# Reshaping a nanobody against a START domain-containing protein

Our target was a START domain-containing protein from Acrobeloides nanus.

Target sequence: MNSVDIYGVTDTISSDSQYQNALKTAFNAFKEAMEIFNDPKFESKEDWKKEAQSEGATVHSKYFDYGKSYGELQVRWDDMFREDWEDVNHISDWNNNIAFAKIVHQITPNFDIVNYANNDVMVVKGRDFVVARLKRTVNGSGYIVAKSIDLPELPEIQNFVRGWIHLGAGRFAPHPTKPNVTIIDYIMCIDLKGYIPKMLVNTVMAKLVLKDYEQNKLHFEKKGVKK

Starting nanobody: QVQLVESGGGLVQAGGSLRLACIASGRSISDFIMAWFRQAPGKEREFVAAISRSGGTTYYGESVKGRFTISRDNAKNTVYLQMNRLKPEDTAVYFCAANRASSKVVGLTRLYDFWGQGTQVTVSS

Every structure and binding effect you will meet here was computed, not measured.

## S102M

Let's begin in the binder's CDR3 loop, where Ser102 became methionine. The starting design had no reliable pose, and so no contacts to read. This candidate scored below it and was equally hard to place.

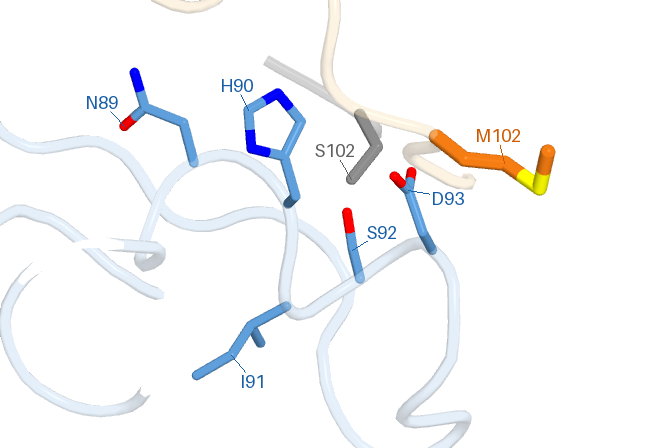
S102M near target residues Asn89 to Asp93, with the old side chain gray, the new one orange and the target's residues blue. Throughout, dashed lines are the polar contacts of just the one model drawn; a bond that most other predictions lack is treated as absent in the text.

## S102L

The same serine next became leucine. That swap was predicted to be deleterious, again without a dependable pose.

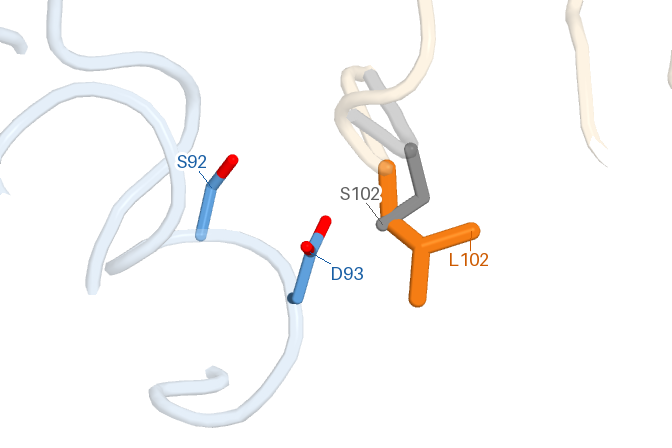
S102L beside target Ser92 and Asp93, with the old binder overlaid on the new pose.

## S102T

What about threonine, which keeps serine's hydroxyl? It scored below the parent, still the starting design, and its uncertain placement offered no explanation.

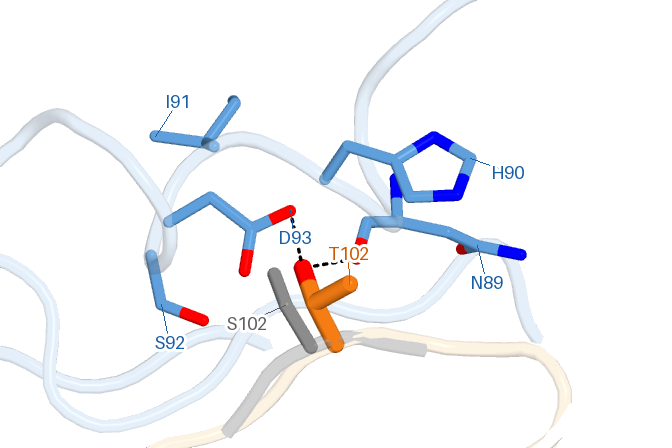
S102T near target residues Asn89 to Asp93.

## L111I

Further along CDR3, Leu111, its contacts also unknown, became isoleucine. This was predicted to impair binding, and the pose remained unresolved.

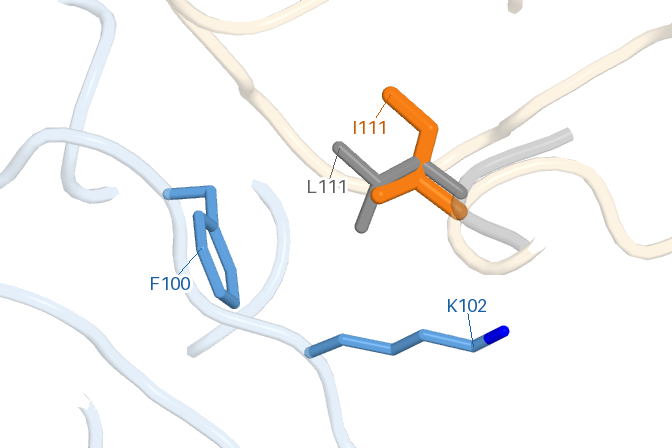
L111I with target Phe100 and Lys102.

## N99L, R100D and L111F

Now three CDR3 residues of that unplaced parent changed together: Asn99 to leucine, Arg100 to aspartate and Leu111 to phenylalanine. The modelled interface improved, and this candidate became the parent.

At last we had a credible pose. The binder's Asp100 hydrogen-bonded to target His90 and, through its backbone, to target Asn89. Its Phe111 rested against target Phe100, while Leu99 only grazed target Lys102. Aromatic packing and a partner for the histidine plausibly helped, but no single swap could claim the credit.

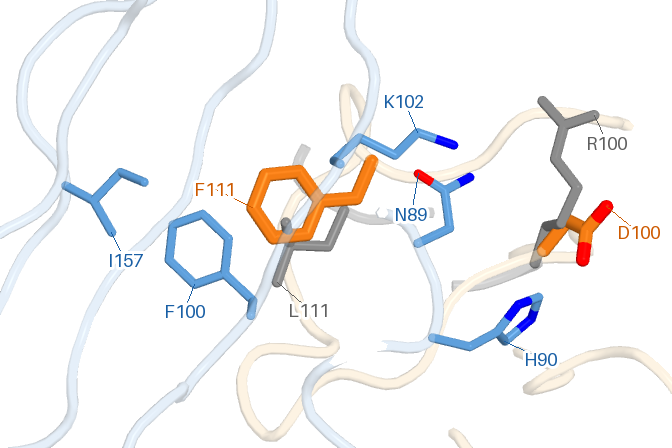
L111F and R100D with target Asn89, His90, Phe100 and Lys102.

## A101V, L108Q and R110S

In this parent's CDR3, Ala101 lay against target Asn89, and Leu108 against target Ile157. Its Arg110 hydrogen-bonded to target Asn115 and leaned on target Leu154 and Ile157. They became valine, glutamine and serine, respectively.

The candidate scored far below the parent and could no longer be placed reliably. Less nonpolar contact around target Ile157 was one possible cause.

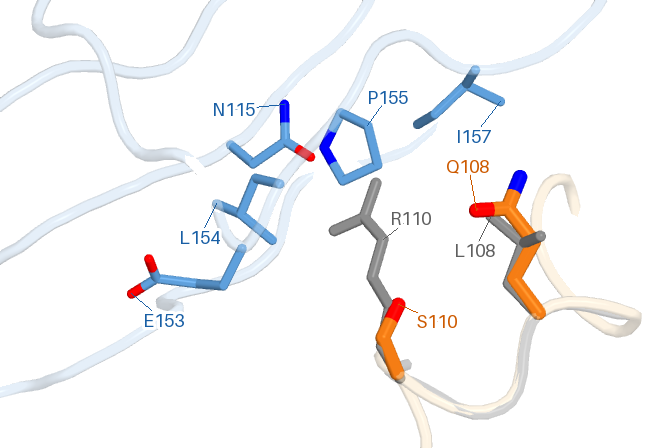
R110S and L108Q overlaid on the parent's pose, near target Asn115, Leu154 and Ile157.

## G107E

Gly107 in CDR3, which had no consistent contact with the target, became glutamate. The swap was predicted to be beneficial and was carried forward.

The glutamate found no lasting partner either, so any effect was probably indirect. Binder Asp100 moved its backbone hydrogen bond from target Asn89 to His90 and packed there. Binder Ala101 and Ser102 lost contacts with Asn89, and the serine's backbone bonded to target Asp93.

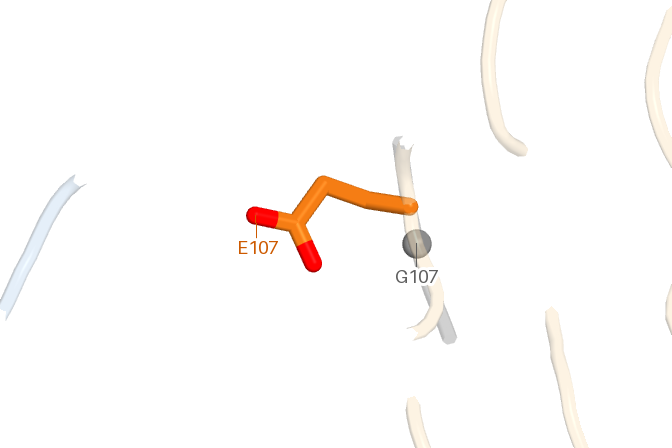
G107E, with no target residue near enough to draw.

## D100Y

Tyrosine then replaced binder Asp100, the CDR3 partner of target His90. The modelled interface deteriorated.

The ring still packed against His90, but the backbone bond returned to target Asn89. Binder Ser102 lost its backbone bond to target Asp93, and binder Phe111 its packing on target Lys102. The bulkier residue seemed to undo the preceding rearrangement.

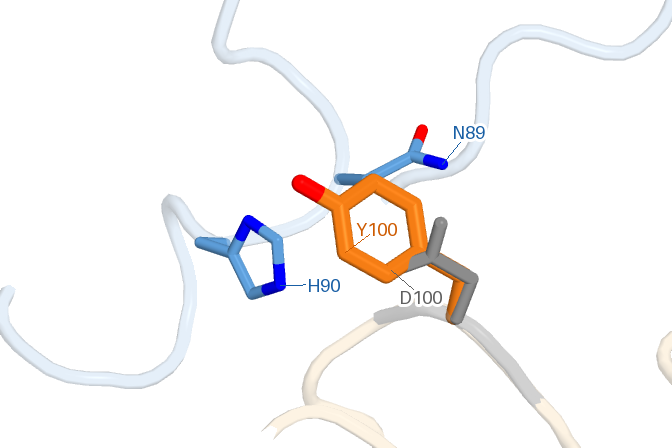
D100Y with target Asn89 and His90, the old binder overlaid on the new pose.

## R53N

Over in CDR2, Arg53 formed a salt bridge with target Asp93. Swapping it for asparagine was predicted to impair binding severely, and no trustworthy pose remained. A short, neutral side chain cannot make that charge pair, which suggests the bridge was an anchor.

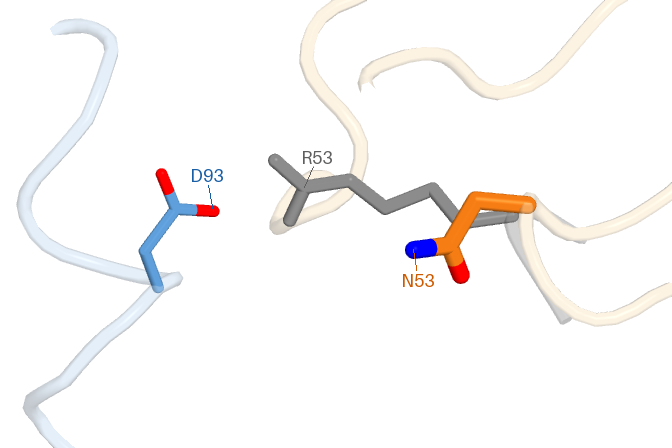
R53N overlaid on the parent's pose, beside target Asp93.

## A101G

Back in CDR3, Ala101 now only brushed target Asn89, His90, Ser92 and Asp93. With glycine there, the candidate scored above the parent and replaced it.

The glycine itself made little contact, and binder Asp100 stopped packing on target His90. But binder Ser102 gained hydrogen bonds to target Ser92 and Asp93. Removing the methyl group may have freed the loop to settle closer.

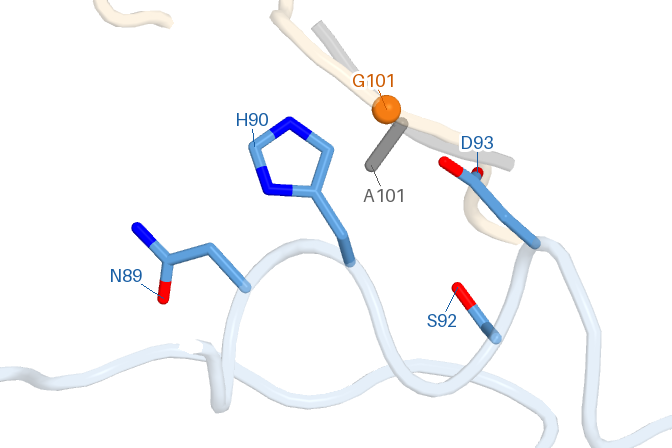
A101G with target Asn89, His90, Ser92 and Asp93.

## F111M

Binder Phe111 packed against target Phe100 and Lys102, its backbone hydrogen-bonding to the lysine. Methionine in its place was predicted to be strongly deleterious.

Notice that those contacts all survived. Elsewhere, binder Asp100 lost its bond to target His90, and binder Ser102 traded backbone bonds with target Ser92 and Asp93 for bonds to Asn89. Perhaps a rigid ring positioned the loop in a way that flexible methionine could not.

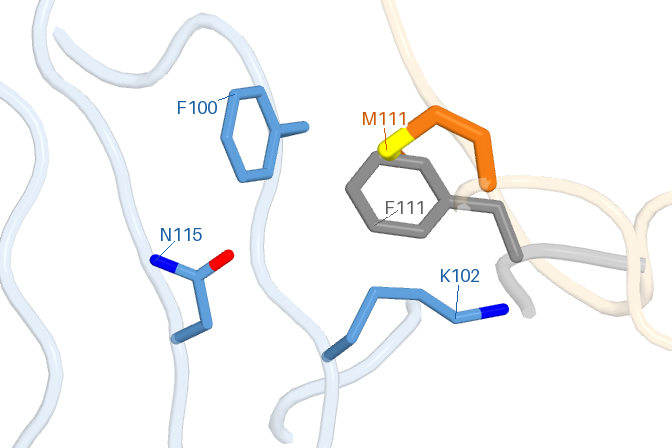
F111M with target Phe100, Lys102 and Asn115.

## S102Y

Binder Ser102, by now hydrogen-bonded to target Ser92 and Asp93 through both side chain and backbone, became tyrosine. This was predicted to improve binding, giving us a new parent.

Tyrosine kept the backbone bonds and exchanged the side-chain bonds for packing on both residues, while binder Lys104 let go of target Asn119. The broad ring probably repaid those losses. Remember that methionine, leucine and threonine were tried in a different, unplaced parent, so they were no direct comparison.

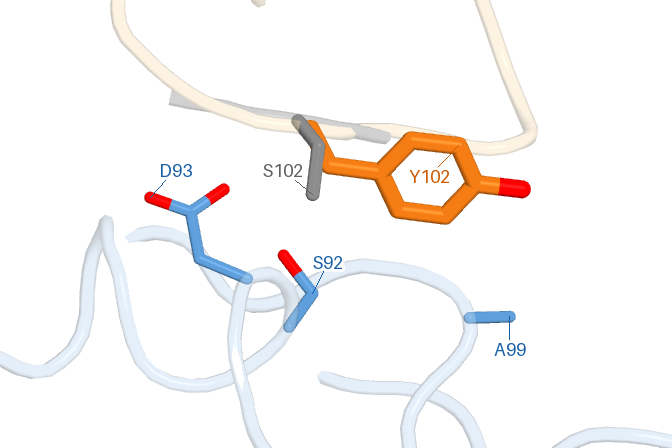
S102Y with target Ser92, Asp93 and Ala99.

## S103R

Next door, binder Ser103 skimmed target Ala99 and Phe100. When it became arginine, the modelled interface deteriorated sharply and the pose turned uncertain. A long, positive side chain may have lacked room, or been repelled by target Lys102.

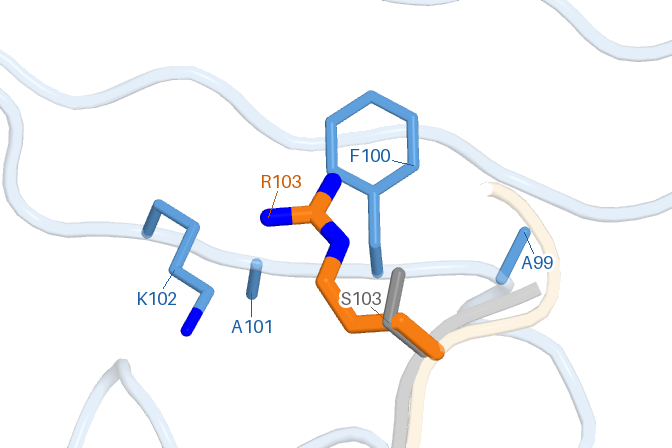
S103R overlaid on the parent's pose, near target residues Ala99 to Lys102.

## G101A, Y102S and R110V

This candidate restored binder Ala101 and Ser102 beside target Asp93, and put valine in place of Arg110, the partner of target Asn115 and Leu154. It scored far below the parent.

Valine packed on target Val104 and Leu154 but offered no hydrogen bond to Asn115, and the restored residues returned to target Asn89. Undoing two favorable swaps likely contributed, leaving valine's share unclear.

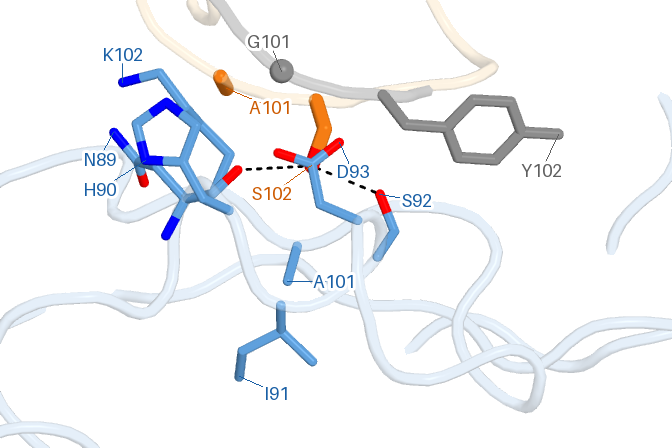
Y102S and G101A with target Asn89, Ser92, Asp93 and Lys102.

## R53G, G101R and Y102F

Here glycine replaced binder Arg53, the bridge to target Asp93. In CDR3, lightly engaged Gly101 became arginine, and Tyr102, lying on target Ser92 and Asp93, became phenylalanine. Together they were predicted to impair binding greatly.

The salt bridge vanished. The new arginine reached target Asn89 and His90 but brought positive charge near target Lys102, which lost contact with binder Phe111. The new phenylalanine kept the backbone bonds, packing only on Ser92. Poorer charge matching seemed likely, though the effects could not be separated.

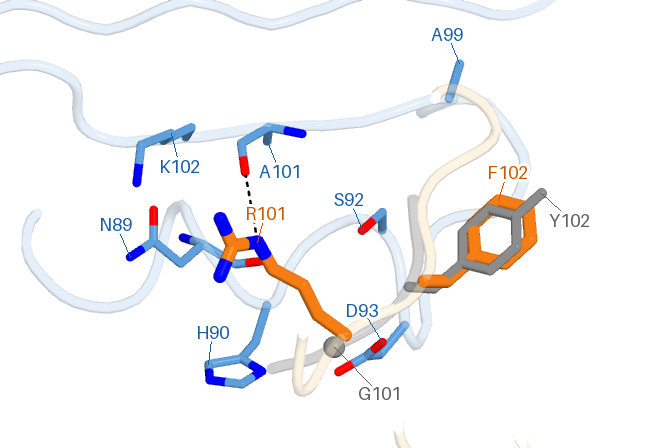
Y102F and G101R with target Asn89, His90, Ser92, Asp93 and Lys102.

## V105Y, R110M and F111I

In CDR3, Val105, nestled among target Phe100, Ile157 and Phe160, became tyrosine. Methionine replaced binder Arg110 at target Asn115, and isoleucine replaced binder Phe111 at target Phe100 and Lys102.

The combination was predicted to be highly deleterious, leaving no convincing pose. Crowding the nonpolar patch, losing a hydrogen bond or removing the phenylalanine ring could each have mattered.

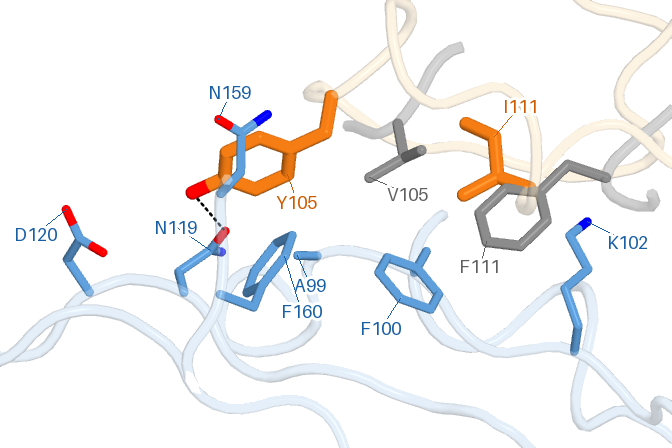
V105Y and F111I with target Phe100, Lys102 and Phe160.

## L99R, G101K and S103D

Three CDR3 residues with only glancing contacts took on charges. Leu99, near target Lys102, became arginine; Gly101, near target His90 and Asp93, became lysine; and Ser103, near target Ala99 and Phe100, became aspartate.

The candidate scored far below the parent, and its placement was unreliable. Repulsion from target Lys102 or a buried charge might have been responsible.

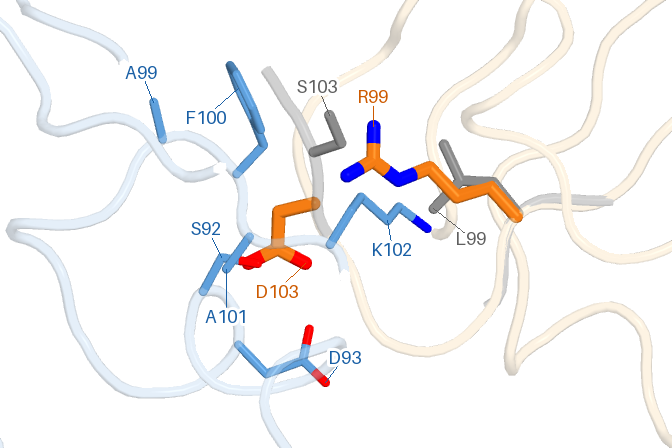
S103D and L99R overlaid on the parent's pose, near target Ala99, Phe100 and Lys102.

## N99L, R100D, A101G, S102Y, G107E and L111F together

The best design carried these six swaps and scored far above the start, with a confidently predicted interface.

Final sequence: QVQLVESGGGLVQAGGSLRLACIASGRSISDFIMAWFRQAPGKEREFVAAISRSGGTTYYGESVKGRFTISRDNAKNTVYLQMNRLKPEDTAVYFCAALDGYSKVVELTRFYDFWGQGTQVTVSS

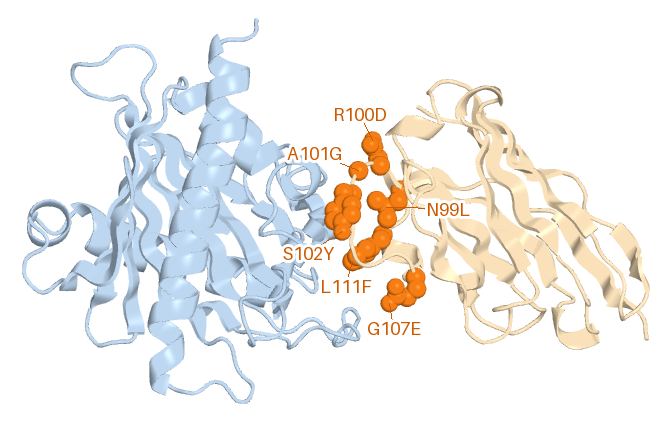
The final complex, with the target pale blue, the binder pale orange and side chains changed from the start as orange spheres.

So what did this target want? Around its His90, Ser92 and Asp93, the predictions favored a binder with positive Arg53, hydrogen-bonding Asp100, tiny Gly101 and aromatic Tyr102. They also favored Glu107, despite its lack of a steady partner.

On the target's nonpolar surface of Phe100, Ile157 and Phe160, the favored binder placed Val105, Leu108 and the ring of Phe111. Its Arg110 bonded to target Asn115, its Lys104 paired backbones with target Ala99, and its Asp113 formed a salt bridge with target Lys102.

The predictions argued against giving up binder Arg53 or Phe111, and against tyrosine at 100 or arginine at 103. More tentatively, they disfavored added positive charge near target Lys102 and swaps that drew CDR3 back toward target Asn89.